Designing a minibinder against a Pseudoalteromonas PAAR domain-containing protein

The target, a PAAR domain-containing protein or one domain of it: MPAISLNKAQTNLHDDYNPATVAAAQNTFKVGGEAVLCVGDVLSVHLHSKDSKLPPHAGQTVTKGAPGFTIGRKAVARVGDVSSCNAKIEDGFAQFIVGNKGGAA

The starting minibinder, 83 residues long: RVVIKPRPEGDTLKMTFIDEDEDDDEEFSLTIRLIDPSGTEEIINPHQPLKPNATVPADADITGVSLVELEDSDGNVEIINLN

Modelled complex:
């Protein structure tokens, strides 16, 4: 079961694009002193690792999260959750696991 | 069993999630309602098993909040009046 993801989490290298960091938009709920990431949170601008002529990934957002865990109606993001550029979050808070149960019926 | 120890400290609700069981297969659900004086709610719904013997610090911003309700999956309700 994947760990909850927090502000400044890094993503994987994806399609030869460099890892991004993800910025939490909400500051209401924090775990371990960092705001929890949700669907819609923005990835940092990141460049293709090999070909600088390719366009940067800019304005990319987390697109999937936990079905049963929301903050302000936005699903919480976890390690392995995907973004609009297919980056997956790699960092989380290992003691706080967020599963797929409890989703909306 | 997961125990939640809420402590308001200024504009922050400090919470500590403590797993008292060594068996981590048990799920818990918690609904946290942050209610302002007009009755408007922000709802945080943590739904997860913790790792065994984990102690997890969490915080909620309670700026402008007058009432906190914490309801667990067993129906136990803790109410914190912030005024």
């Amino acid at each position: 079961m994947p760990a909850i993801s927090l502000n400044k989490a890094q993503t994987n290298l994806h399609d030869d694009y460099n890892p991004a960091t993800v910025a939490a938009a909400q500051n209401t709920f924090k775990v371990g002193g960092e705001a929890v990431l949700c669907v819609g949170d923005v990835l940092s601008v990141h460049l293709h690792s090999k070909d600088s002529k390719l366009p940067p990934h800019a304005g990319q957002t987390v697109t999937k999260g936990a079905p049963g865990f929301t903050i302000g109606r936005k699903a919480v993001a976890r390690v392995g959750d995907v973004s609009s550029c297919n980056a997956k979050i790699e960092d989380g808070f290992a003691q706080f696991i967020v599963g797929n149960k409890g989703g909306a019926a | 069993r997961v125990v939640i120890k809420p402590r308001p400290e200024g504009d922050t609700l400090k919470m500590t999630f403590i797993d008292e069981d060594e068996d981590d297969d048990e799920e818990f659900s918690l609904t946290i309602r942050l209610i302002d004086p007009s009755g408007t709610e922000e709802i945080i719904n943590p739904h997860q098993p913790l790792k065994p013997n984990a102690t997890v610090p969490a915080d909620a911003d309670i700026t402008g909040v007058s009432l906190v309700e914490l309801e667990d999956s067993d129906g136990n309700v803790e109410i914190i009046n912030l005024n």

The site includes the target's hydrophobic Phe29, Phe69, Ile71 and Phe96, along with exposed strand edges. Binder strand 4 makes a backbone hydrogen bond with target Thr70, while strand 5 pairs with target Thr28, Lys30 and Gly32. Every structure and outcome here is computed, not measured. Each trial is compared with the reference, the best design so far.

Problem: What does Ala58Lys, in strand 5, do?

Solution: It is predicted to be damaging and is dropped. Alanine rests against target Phe29, whereas the variant cannot be placed reliably. A long, charged side chain probably suits this aromatic neighbour poorly.

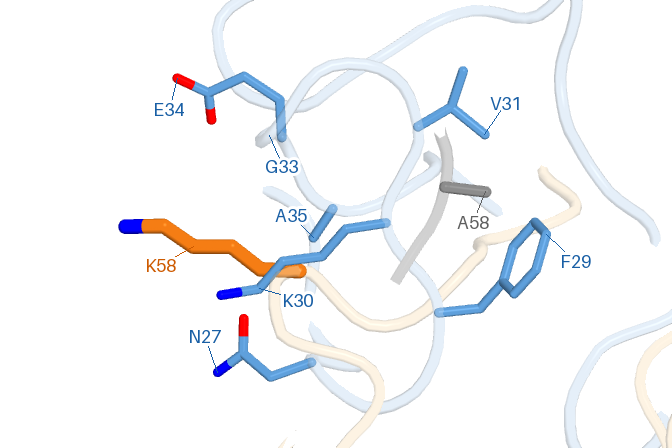
Ala58Lys overlaid on the reference pose, with the old side chain gray, the new one orange and target residues, including Phe29 and Val31, blue. Only one of the repeated predictions is pictured each time, with dashes for its possible hydrogen bonds; a bond that most other predictions lack is treated as absent in the text.

Problem: How does Asn45Ile/Ala58Gln, spanning strands 4 and 5, fare?

Solution: It comes out level in the prediction, so the reference stays. Position 45 trades its backbone bond to target Thr70 for packing against target Phe29 and Phe69, and Gln58 reaches target Phe29 and Phe96. Binder Ile44 loses touch with target Phe29, so gains and losses may cancel.

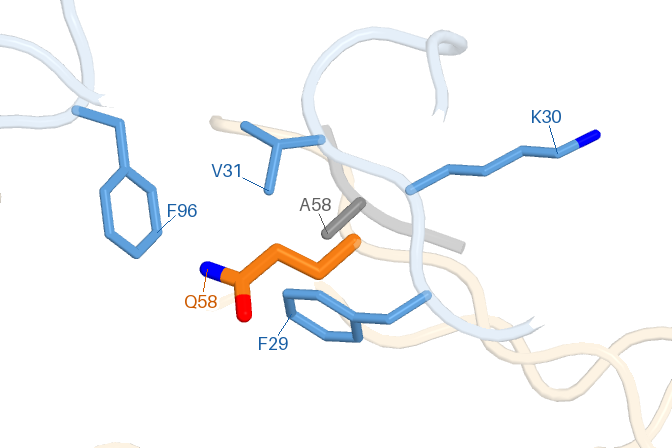
Ala58Gln beside target Phe29, Val31 and Phe96.

Problem: What follows from Glu27Lys, a charge reversal in strand 3?

Solution: It is predicted to be tolerated but is not adopted. Glutamate lies against target Lys101, where lysine might be repelled. The variant's pose is uncertain, however, and contacts cannot explain the tie.

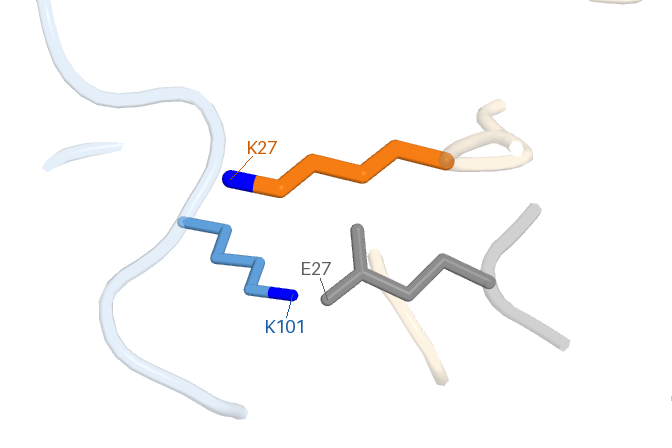
Glu27Lys overlaid on the reference pose, near target Lys101.

Problem: Where does Pro49Ala/Asp59Glu, in strands 4 and 5, land?

Solution: It comes out ahead in the prediction and becomes the reference. Ala49 gives up proline's contact with target Met1 and only grazes target Phe96 and Ile97. Glu59 keeps the backbone bond to target Lys30 and now also leans against it. Removing proline frees a backbone NH, and the longer acid may suit the lysine, but neither mutation is tested alone.

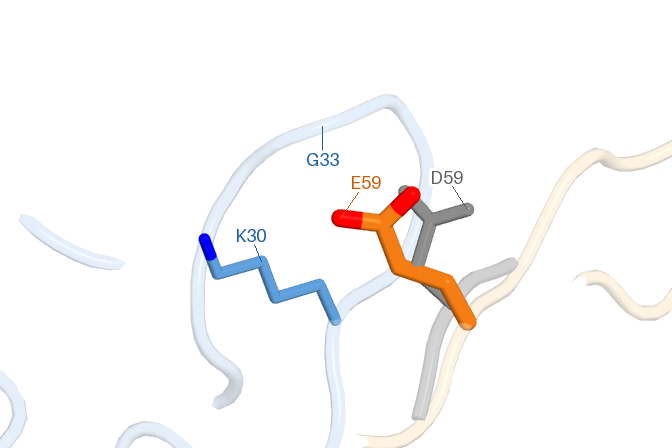
Asp59Glu with target Lys30 and Gly33.

Problem: What happens with Glu59Trp at that same strand 5 position?

Solution: The variant falls behind in the prediction, and Glu59 stays. The pairing with target Lys30 gives way to an uncertain pose, perhaps because the bulky indole fits this strand edge badly.

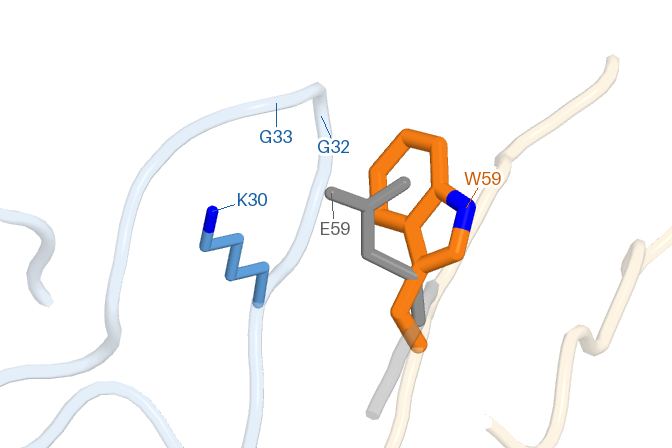
Glu59Trp near target Lys30, Gly32 and Gly33.

Problem: How does strand 4 respond to Pro46Ile?

Solution: The mutation is predicted to be advantageous and is carried forward. Proline touches target Phe69, while isoleucine reaches both that ring and target Phe29. A branched hydrocarbon plausibly fills the space better, and it also favors strand geometry.

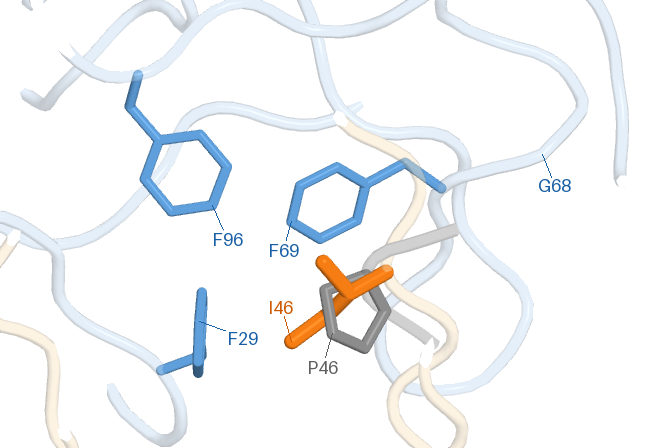
Pro46Ile among target Phe29, Phe69 and Phe96.

Problem: What about a positive charge in strand 5, with Glu59Arg?

Solution: The prediction is a tie, and glutamate is retained. Arginine stops packing against target Lys30 but preserves the backbone bond, suggesting that pairing matters more than charge here.

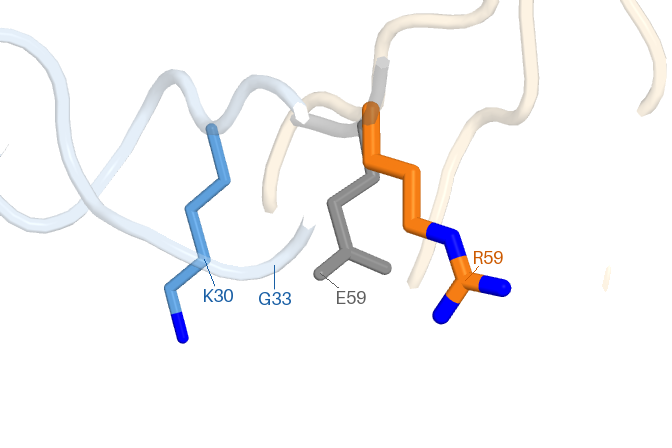
Glu59Arg beside target Lys30 and Gly33.

Problem: What comes of Ile44Gln/Asp61Ser, in strands 4 and 5?

Solution: The pair is predicted to be severely damaging and is discarded. In the reference, Ile44 sits against target Phe29 and Ile71, and Asp61 pairs with target Thr28. The variant has no dependable pose. A polar amide on that hydrophobic patch is a likely cause, though serine may contribute.

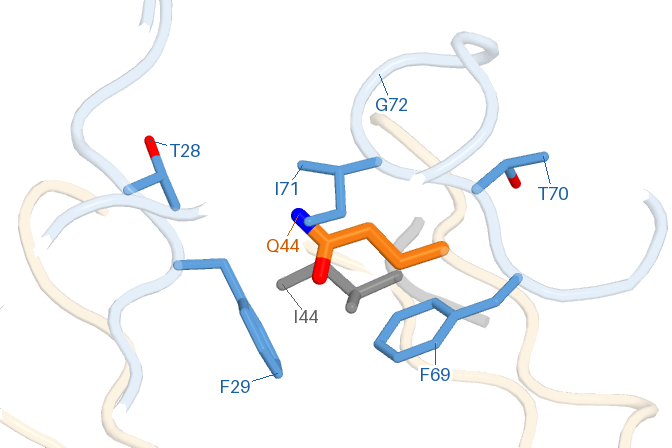
Ile44Gln near target Phe29, Phe69 and Ile71.

Problem: And Ile44Glu/Ala54Val, on the same strands?

Solution: It comes out far behind in the prediction, leaving the reference unchanged. Ala54 only brushes target Gln95, whereas Ile44 covers hydrophobic surface where burying a charge should be costly. Suspicion again falls on position 44, although the pose is unresolved and the mutation is not isolated.

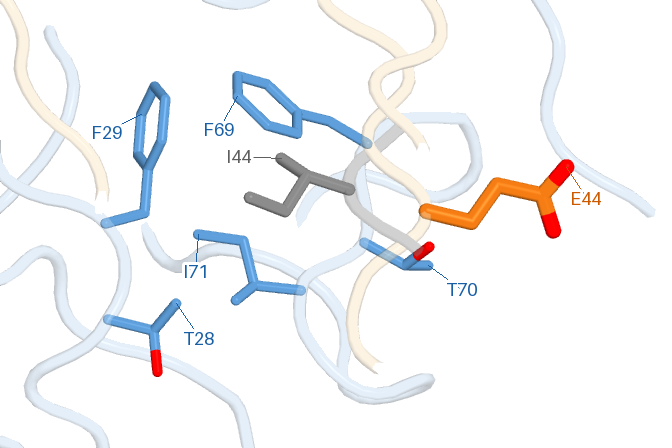
Ile44Glu with target Phe29, Thr70 and Ile71.

Problem: How does His47Val/Ala58Asp, again in strands 4 and 5, compare?

Solution: It is predicted to be strongly damaging and is set aside. His47 lies against target Gly68, Gly99 and Lys101, and Ala58 against target Phe29, but the variant finds no convincing placement. Losing the histidine ring, putting an acid beside phenylalanine, or both could be responsible.

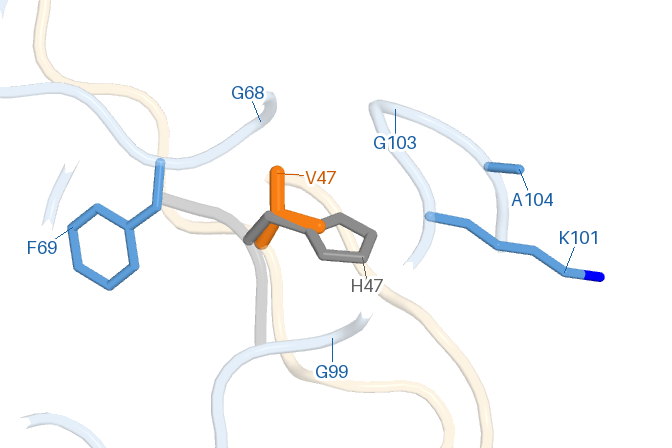
His47Val overlaid on the reference pose, near target Gly68, Gly99 and Lys101.

Problem: What is the effect of Glu27Leu/His47Ile, in strands 3 and 4?

Solution: The design drops far behind in the prediction and is not kept. Glu27 touches target Met1 in the reference, and neither that contact nor those of His47 can be traced in the uncertain new pose. Beta-branched residues at 47 may fit the target's glycine-rich loops poorly, though each arrives with another mutation.

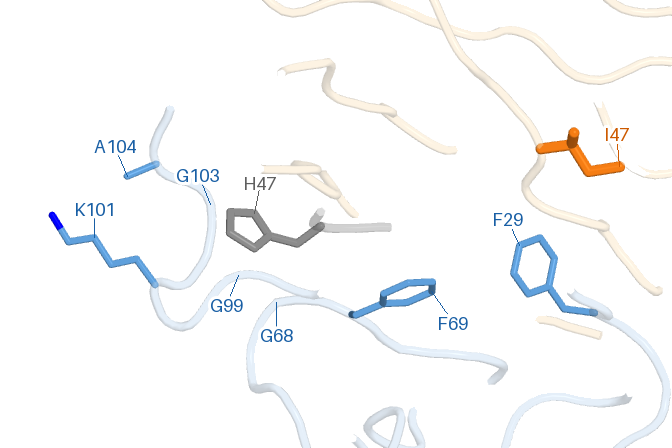
His47Ile overlaid on the reference pose, with target Gly68, Phe69 and Lys101.

Problem: What does shortening a strand 4 side chain, Gln48Ala, do?

Solution: It is predicted to be highly advantageous, giving a new reference. Glutamine contacts target Phe96, while alanine nestles against both target Phe69 and Phe96. Neighbouring binder His47 gains a backbone bond to target Gly68. The small methyl group probably lets the strand settle closer.

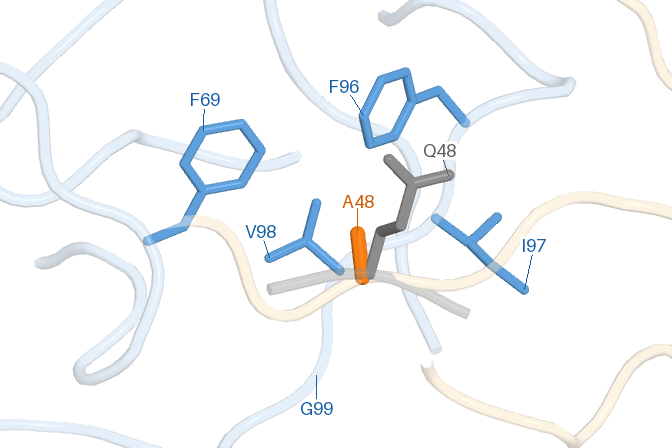
Gln48Ala among target Phe69, Phe96 and Val98.

Problem: Where does His47Lys/Ala58Val, in strands 4 and 5, stand?

Solution: It is predicted to be tolerated, without displacing the reference. Lysine loses histidine's backbone bond to target Gly68 and merely skims the surface, while valine maintains alanine's contact with target Phe29. A loss at 47 could be masking a gain at 58.

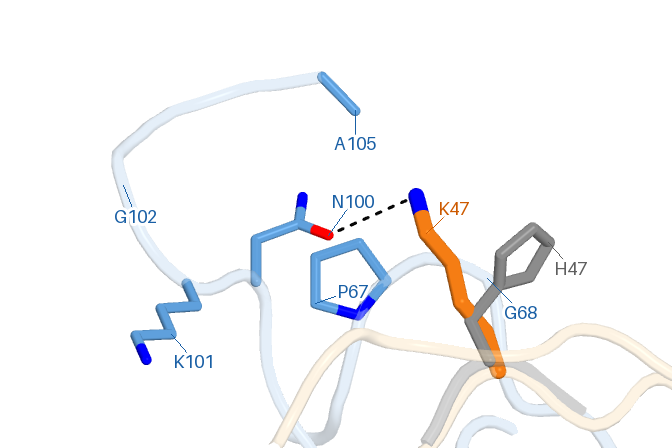
His47Lys near target Gly68, Lys101 and Gly102.

Problem: What if Glu59Asn removes a charge from strand 5?

Solution: The two designs come out even in the prediction, so Glu59 remains. Packing against target Lys30 disappears but the backbone bond survives, as it does with arginine.

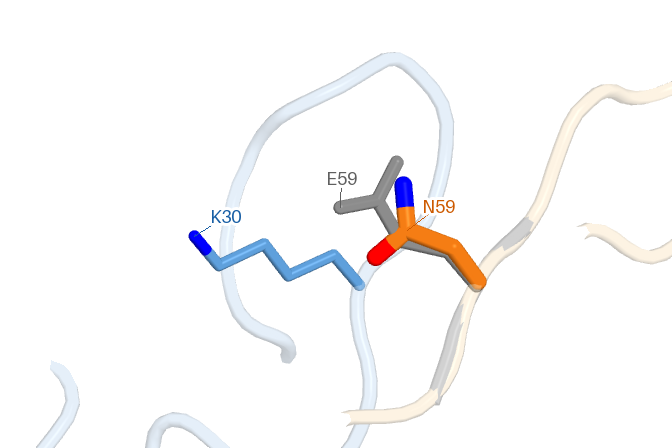
Glu59Asn beside target Lys30.

Problem: How does Ile43Thr/Ala58Val, in strands 4 and 5, turn out?

Solution: It comes out ahead in the prediction, and both mutations are kept. Position 43 still bonds to the backbone of target Gly72, and position 58 still meets target Phe29, so contacts do not explain the gain. Valine may fit more snugly, or threonine may suit solvent better.

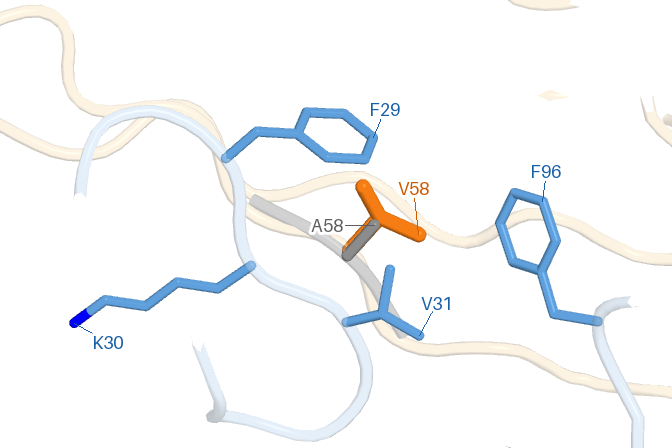
Ala58Val with target Phe29, Val31 and Phe96.

Problem: What results from Asp21Asn/Ala60Val, in a loop and strand 5?

Solution: The pair is predicted to be tolerated, and the reference holds. Neither residue at 21 makes lasting contact with the target. Position 60 goes from grazing target Thr28 to resting against target Phe29, yet the added hydrophobic contact brings no evident net benefit.

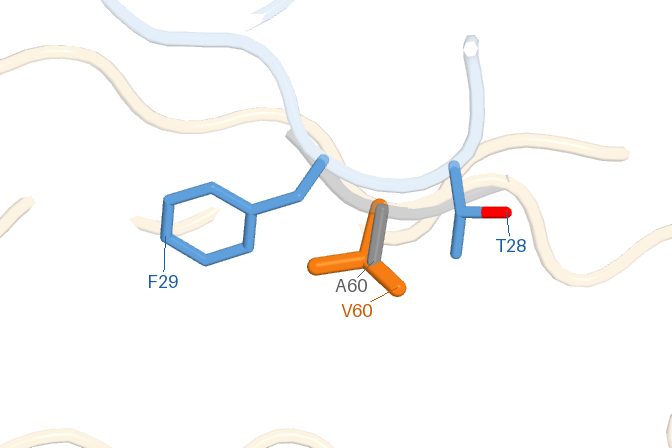
Ala60Val beside target Thr28 and Phe29.

The best design overall carries Ile43Thr/Pro46Ile/Gln48Ala/Pro49Ala/Ala58Val/Asp59Glu. It comes out far ahead of the start in the prediction, with a confidently modelled interface.

Its sequence: RVVIKPRPEGDTLKMTFIDEDEDDDEEFSLTIRLIDPSGTEETINIHAALKPNATVPVEADITGVSLVELEDSDGNVEIINLN

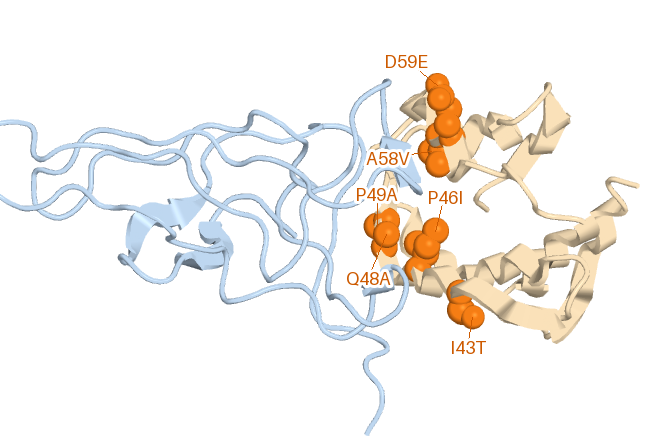
The whole final complex, with the target pale blue, the binder pale orange and side chains that differ from the start as orange spheres.

What does this target want from a binder? The predictions favor strands that pair with its exposed backbone. Binder Thr43, Asn45 and His47 bond to target Gly72, Thr70 and Gly68; binder Ala49 and Lys51 to target Ile97 and Gln95; and binder Pro57, Glu59 and Asp61 to target Gly32, Lys30 and Thr28.

Between those edges, they favor nonpolar side chains sized to the target's phenylalanines: isoleucine at binder positions 44 and 46, a small alanine at 48, and an uncharged residue such as valine at 58, with binder Phe17, Leu50 and Val56 covering target Phe96. Histidine suits position 47, and 59 accepts several polar residues. The predictions disfavor lysine at 58 and tryptophan at 59. On the less certain evidence of paired mutations, they also argue against polar residues at 44, beta-branched residues at 47 and aspartate at 58.